Q: The target is an SCP2 domain-containing protein from Actinomycetes.

Target sequence: MSYFADASEVYKYLGGVFRQANDTDGVGSTLRAADIVLRLDYSAPDSSITVVLKEPAIEVIEGDSELTPDVRMSMSADNGNKFWRGEYNVAVGLAKGQVKAKGPVSKILKLIPAAKPVFPIYRDLVSAKDSENA

Starting binder: MSEEEAEKLIYKLMREGIKVLKKIKKKDTEELEKEYERLFEKILDLLLKYIKDEKKIERMLKDFIEYAQAQ

Folding the sequences together gives this model.
């Protein structure tokens, strides 16, 4: 059974984490400084999130978007959940073809260290959902 | 370290990474996955620090990942 019931849940949590990060001192500013339009394509359930990691505020666009991304990444929504919990080995995921990334390496590599401070924010965000499903 | 020396080390680490991935294919363990992750992160650090041409960095990584997937 998939962790997310539908795309609406994906947007609430995998999109919502960026809205919460934007409002978190130190974390939001680091993400906005990346100056990157990030497109995230999830499967099972099919869903798309475009995150504008720029000043003055992070914008999260749910569903398809005509914005041209700097970086595009794809993975299953279940693996997206594991990643934002800090429980997913992206290096192995790339080697297995479970994760795909497209874009300039210099921009992709800005995102890696910026993601780690978000992990505890995501864990807090999903904690109520996890308690309900226990 | 010179760019040339870094490049030789990067390819050496890539070869080591392939060996670990082959072990993962036989028996996937958390220990092996962490070892591969450490090697991959070292490769990225060296590429960013010492390889001047960004397009060369992209080509080296693309070729490595494609080779890794084919193993």
């Amino acid at each position: 059974m998939s962790y997310f019931a539908d795309a609406s849940e994906v947007y609430k949590y995998l999109g919502g984490v960026f809205r919460q990060a934007n409002d978190t001192d130190g974390v939001g500013s680091t993400l906005r400084a990346a100056d990157i339009v990030l497109r995230l394509d999830y499967s099972a359930p099919d869903s798309s999130i475009t995150v504008v990691l720029k000043e003055p505020a992070i914008e999260v666009i749910e569903g398809d978007s005509e914005l041209t991304p700097d970086v595009r990444m794809s993975m299953s929504a279940d693996n997206g959940n594991k990643f934002w919990r800090g429980e997913y080995n992206v290096a192995v995921g790339l080697a297995k073809g479970q994760v795909k990334a497209k874009g300039p390496v210099s921009k992709i590599l800005k995102l890696i260290p910026a993601a780690k401070p978000v992990f505890p924010i995501y864990r807090d965000l999903v904690s109520a959902k996890d308690s309900e499903n226990a | 370290m010179s760019e040339e020396e870094a490049e030789k080390l990067i390819y050496k680490l890539m070869r080591e990474g392939i060996k670990v991935l082959k072990k993962i294919k036989k028996k996937d363990t958390e220990e092996l996955e962490k070892e591969y992750e450490r090697l991959f992160e070292k490769i990225l650090d060296l590429l960013l620090k010492y390889i001047k041409d960004e397009k060369k960095i992209e080509r080296m990584l693309k070729d490595f990942i494609e080779y890794a997937q084919a193993q």

All structures and binding outcomes here are computed, not measured. What does E54Y/A68Y do to the binder?

A: Predicted binding is reduced. In helix 3, E54 hydrogen-bonds to target S106, including its backbone, whereas Y54 only rests against it. Y68 gains packing on target A95 while binder Q69 loses it. The starting binder remains the current lead.

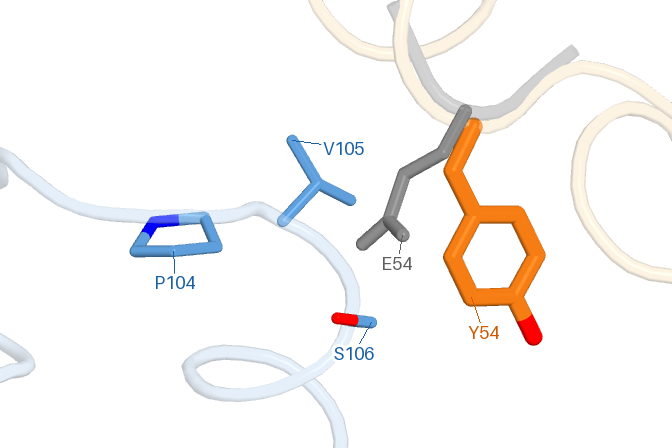
E54Y beside target P104, V105 and S106, with the old side chain gray, the new one orange and target residues blue. Each close-up shows one of several predicted models, with close polar atoms joined by dashes; only those that persist from model to model count as bonds in the text.

Q: What about E33D, in helix 2?

A: The modelled interface deteriorates sharply. Aspartate is one carbon shorter but keeps the charge, the backbone hydrogen bond to target N89 and the packing against target V92, so these contacts do not explain the loss.

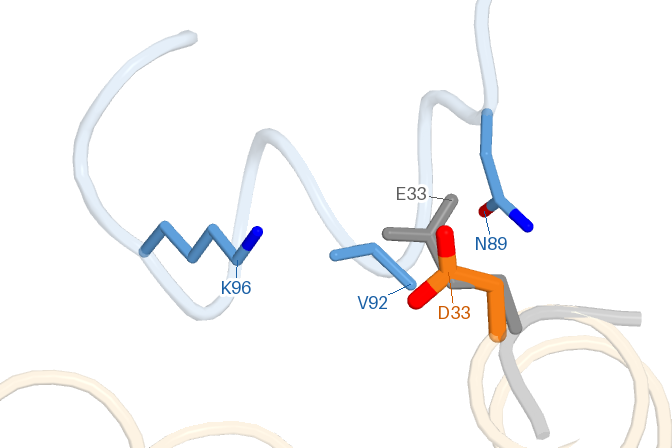
E33D with target N89, V92 and K96.

Q: And D28F, in a loop?

A: It is computed to be highly unfavorable. D28 forms a salt bridge with target K96, which phenylalanine cannot do, and the variant has no reliable bound arrangement. That charge pair probably matters.

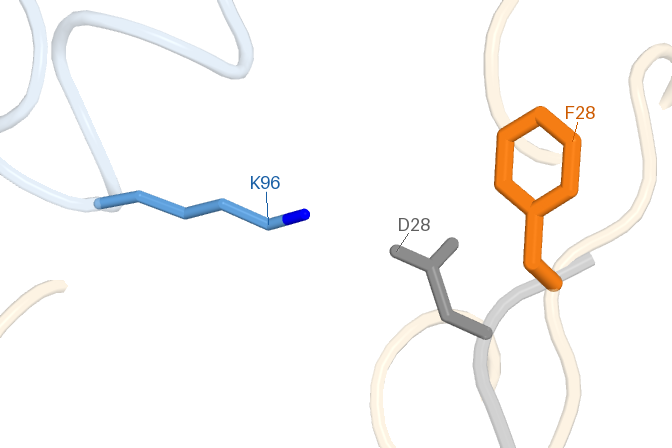
D28F with target K96.

Q: How does E54T/Q69Y fare?

A: This is expected to be a much weaker binder. T54 lets go of target S106. Near the end of helix 3, Q69 hydrogen-bonds to the backbone of target L94; Y69 lies against target K96 and G97 instead. Binder F40 and I57 also lose hydrophobic contacts.

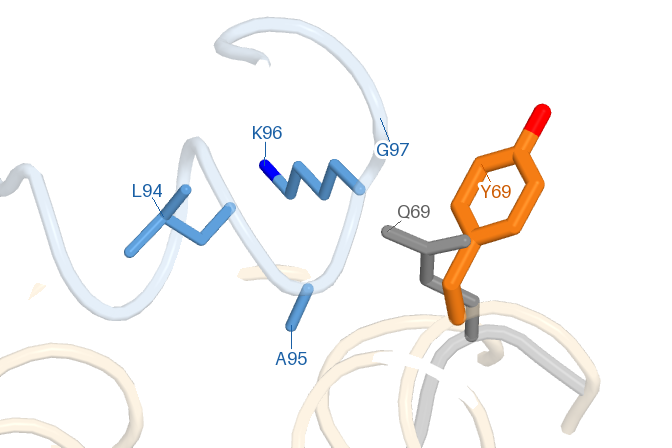
Q69Y with target L94, A95, K96 and G97.

Q: What happens with F40A/E54L?

A: Predicted binding is greatly reduced. In helix 2, the F40 ring covers target A91 and L94, while alanine just grazes A91. L54 cannot keep the hydrogen bonds to target S106. Either loss could be responsible.

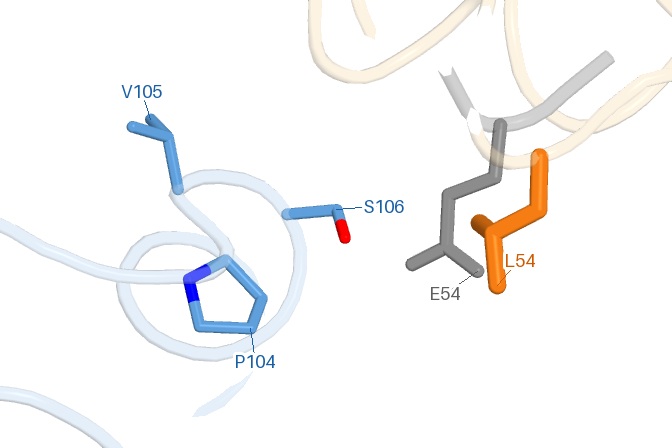
E54L with target P104, V105 and S106.

Q: And L44Y/E58I?

A: The pair is expected to hurt badly. L44 in helix 2 meets target L109, and E58 in helix 3 hydrogen-bonds to the backbone of target V105. The variant's placement is too uncertain to describe new contacts.

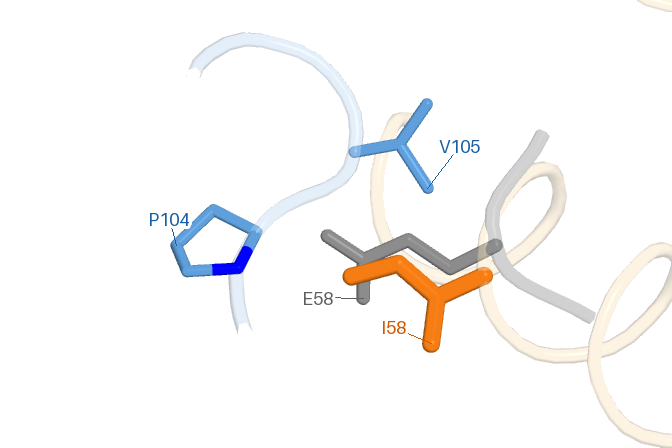
E58I with target P104 and V105.

Q: What does E41F do?

A: The modelled interface improves. E41 in helix 2 has no lasting target contact, but phenylalanine reaches target L109 and I112, plausibly burying nonpolar surface that suits a carboxylate poorly. Binder L44 and L48 gain contact with target V105, although E54 loses its hydrogen bonds to target S106. This becomes the current lead.

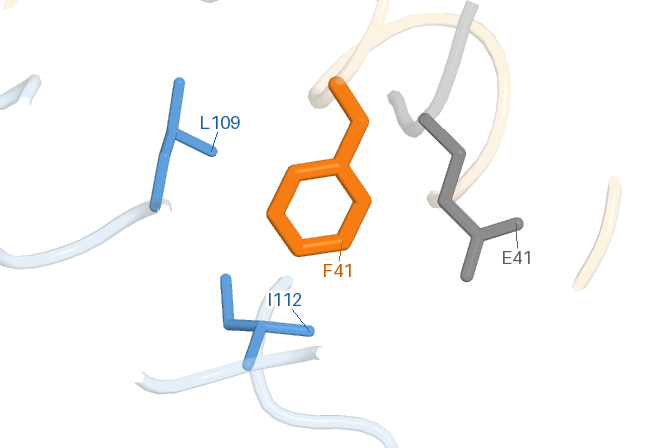
E41F with target L109 and I112.

Q: How about L21Y/E33Q?

A: It is computed to be unfavorable. In helix 1, Y21 adds target K96 to leucine's contact with A95. Q33 adds a hydrogen bond to target N89 but gives up the negative charge. Binder E37 and L44 lose packing, which may offset those gains.

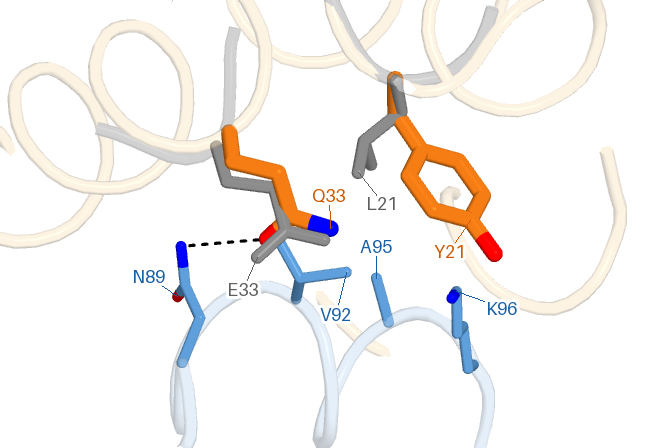
E33Q and L21Y with target N89, V92, A95 and K96.

Q: What comes of I24A/Q69V?

A: Predicted binding is sharply reduced. A24 in helix 1 loses a faint contact with target V92. V69 still meets target A95 but cannot hydrogen-bond to the L94 backbone. Despite new polar contacts elsewhere, binder F41, L44 and L48 all lose some packing.

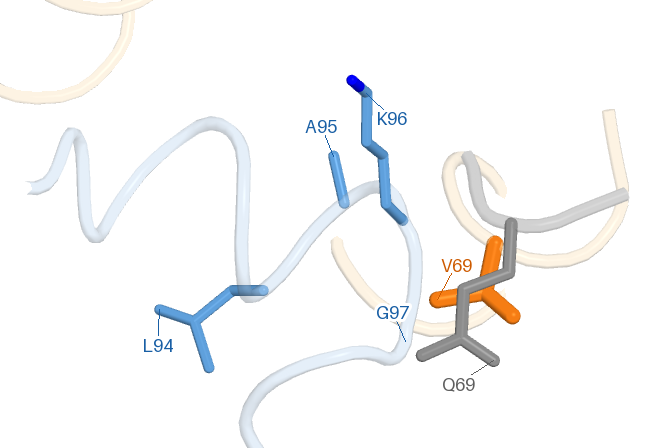
Q69V with target L94, A95, K96 and G97.

Q: And E33W?

A: A far weaker binder is expected. E33 sits against target N89 and V92, and with tryptophan no dependable pose emerges. The bulky ring may not fit there.

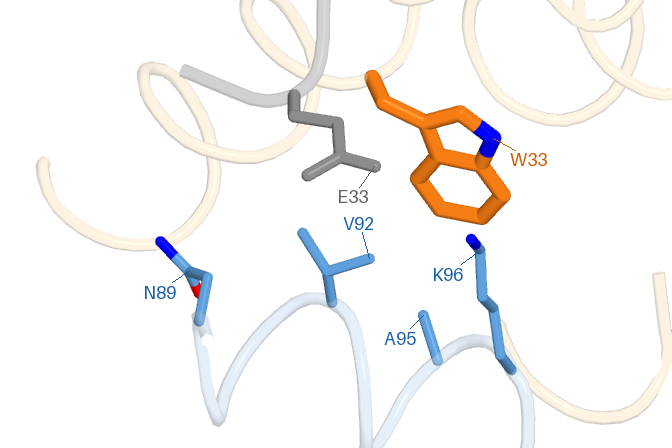
E33W with target N89, V92, A95 and K96.

Q: What is the effect of L48M/Q69Y?

A: The modelled interface deteriorates greatly. M48 in helix 2 keeps target L109 but leaves V105 and S106. Y69 again lies against target K96 and G97 without the bond to the L94 backbone, a possible cause shared with the earlier Q69Y step.

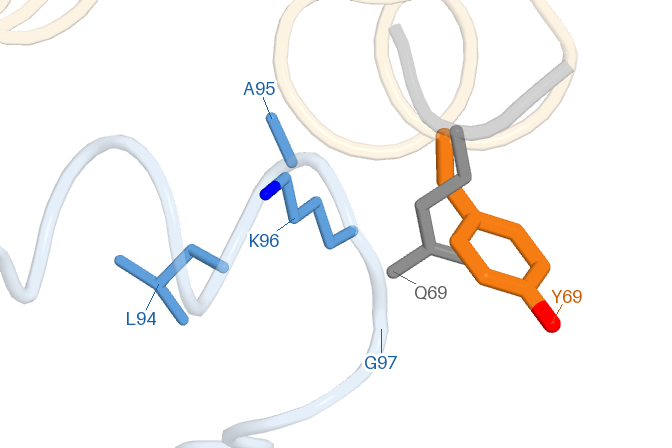
Q69Y with target L94, A95, K96 and G97.

Q: And L21F/L48V?

A: Predicted binding is improved, making this the current lead. F21 extends from target A95 to K96, perhaps laying its ring along the lysine's carbon chain. V48 keeps leucine's partners, target V105, S106 and L109. This step cannot separate the two contributions.

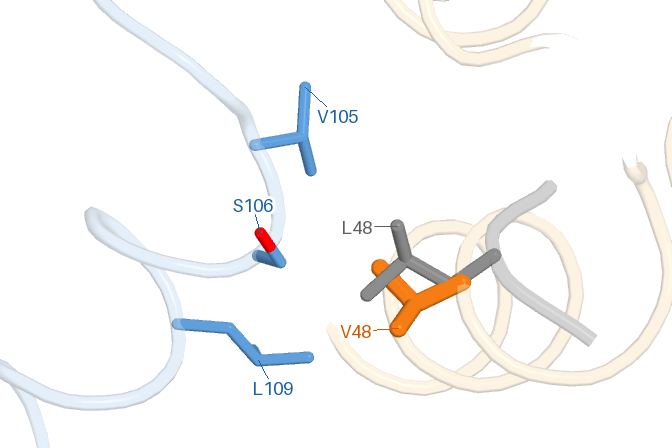
L48V with target V105, S106 and L109.

Q: How does F21V/E37Y compare?

A: Predicted binding is essentially unchanged, and the current lead stays. V21 loses target K96 and only brushes A95. Y37 in helix 2 keeps target N89 but loses A91. Binder F41 picks up target V90, which may compensate.

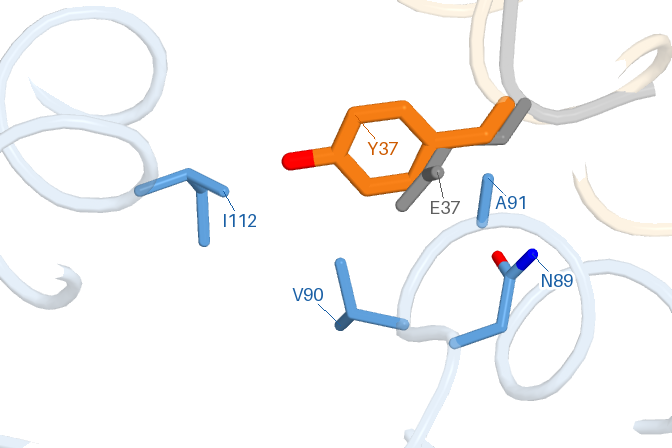
E37Y with target N89, V90, A91 and I112.

Q: What about E33W/Q69V?

A: This is computed to be very unfavorable. E33 and Q69 hydrogen-bond to target N89 and L94 respectively, while the variant cannot be placed reliably. The result agrees with the earlier steps containing either replacement.

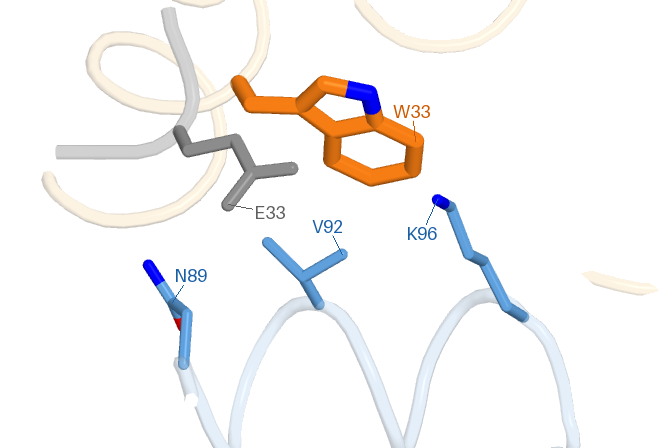
E33W with target N89, V92 and K96.

Q: And V48L/E58N?

A: The pair is expected to help. By now E58 only skims target G103 and P104, whereas N58 rests on P104 and hydrogen-bonds to target S106 and the backbones of V105 and S106. An amide both donates and accepts hydrogen bonds, which may suit this spot. The restored L48 meets target K110 in place of V105, S106 and L109. Neither effect is isolated, and both replacements enter the current lead.

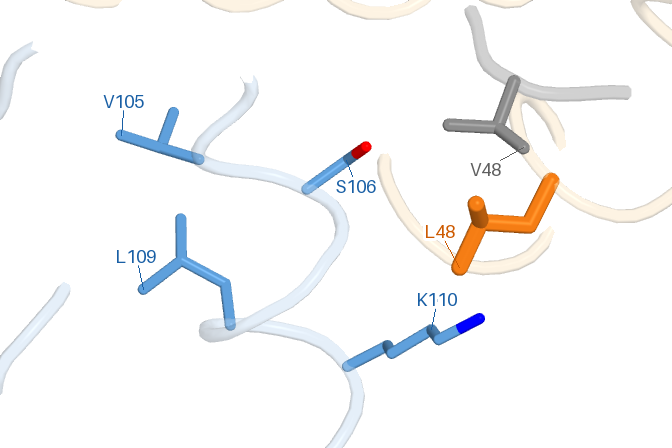
V48L with target V105, S106, L109 and K110.

Q: What does E37V/L48I give?

A: A weaker binder is expected. V37 still touches target N89, while the branched I48 moves from target K110 to V105 and S106. Binder E33 loses the salt bridge it has with target K96, and binder F40 loses target L109, possibly outweighing gains elsewhere.

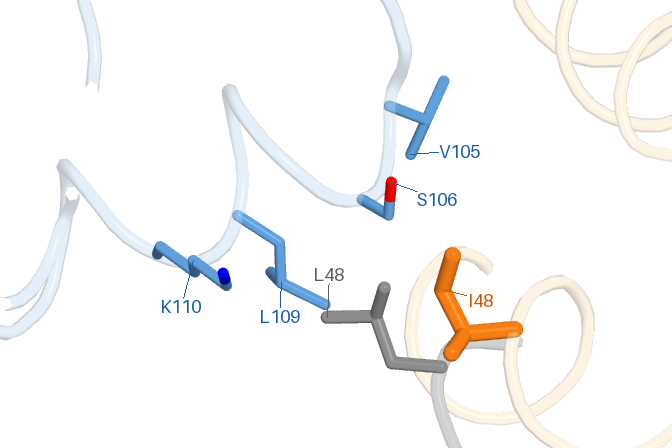
L48I with target V105, S106, L109 and K110.

Q: How about Y36M/Q69W?

A: Predicted binding is severely reduced. The pair removes a helix 2 ring that spans target A91, V92 and A95, along with the amide bonded to the backbone of target L94. Where the new side chains sit is unresolved.

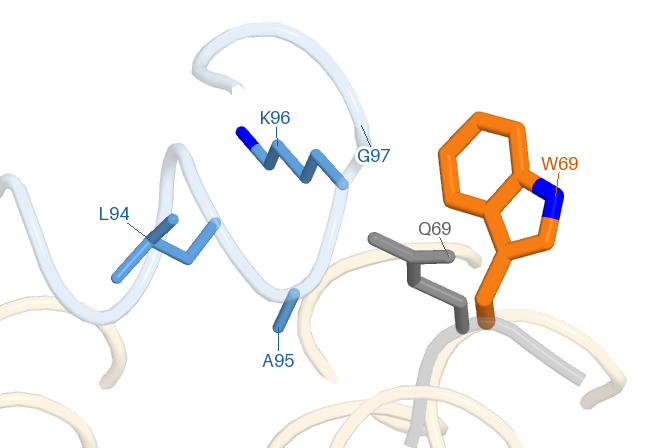
Q69W with target L94, A95, K96 and G97.

Q: And I57K, in helix 3?

A: It is expected to hurt. I57 hardly reaches target S106, and lysine settles against target V105. However, binder E33 again loses its salt bridge and binder F40 its contact with target L109, so the cost may be indirect.

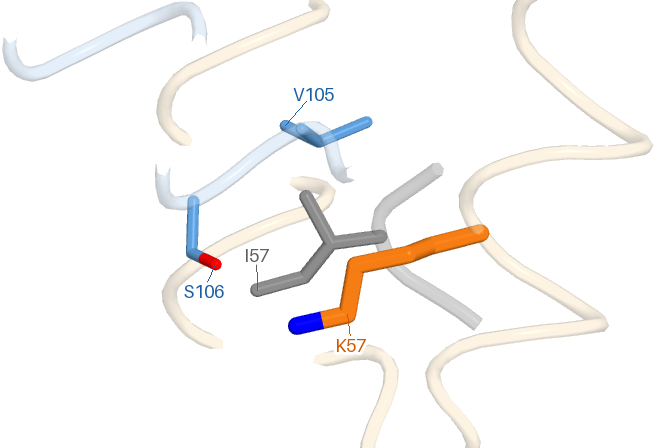
I57K with target V105 and S106.

Q: What happens with I24V/Q69N?

A: The modelled interface holds about level, so the current lead is kept. Like isoleucine, V24 makes only marginal contact. N69 hydrogen-bonds to the backbone of target A95 instead of L94, suggesting that a shorter amide can serve too.

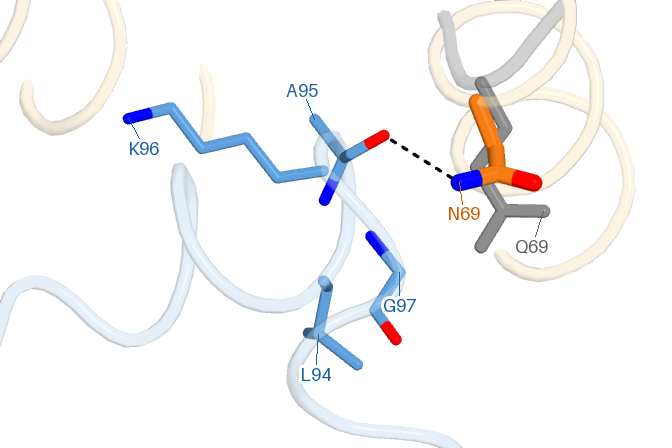
Q69N with target L94, A95, K96 and G97.

Q: Which design ranks highest overall?

A: The one carrying L21F/E41F/E58N, which is expected to be a much stronger binder than the start and has a confidently predicted interface.

Its sequence: MSEEEAEKLIYKLMREGIKVFKKIKKKDTEELEKEYERLFFKILDLLLKYIKDEKKINRMLKDFIEYAQAQ

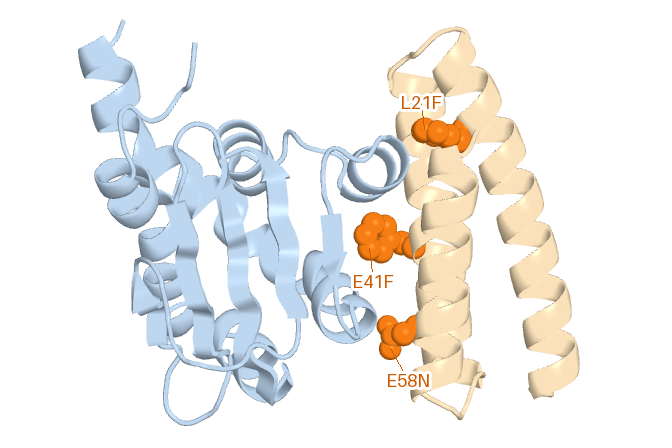
The final complex, with the target pale blue, the binder pale orange and side chains that differ from the start as orange spheres.

Q: What does this target want from a binder?

A: The predictions favor nonpolar cover over two target patches. Binder F21, Y36, F40 and I65 cover the stretch from target A91 to K96, while binder F40, F41, L44 and L48 cover target L109, K110 and I112. The ring at 41 has the clearest support, since it helps as a lone replacement.

Around that core, they favor acidic binder D28 and E33 facing target K96, an asparagine at 58 bonding to target V105 and S106, and an amide at 69 reaching the backbone of target L94 or A95.

They disfavor shortening binder E33, placing a large ring at 28 or 33, and putting lysine at 57. Removing the rings at 36 or 40, or swapping the amide at 69 for valine or an aromatic residue, also looks costly, though that evidence comes only from paired replacements.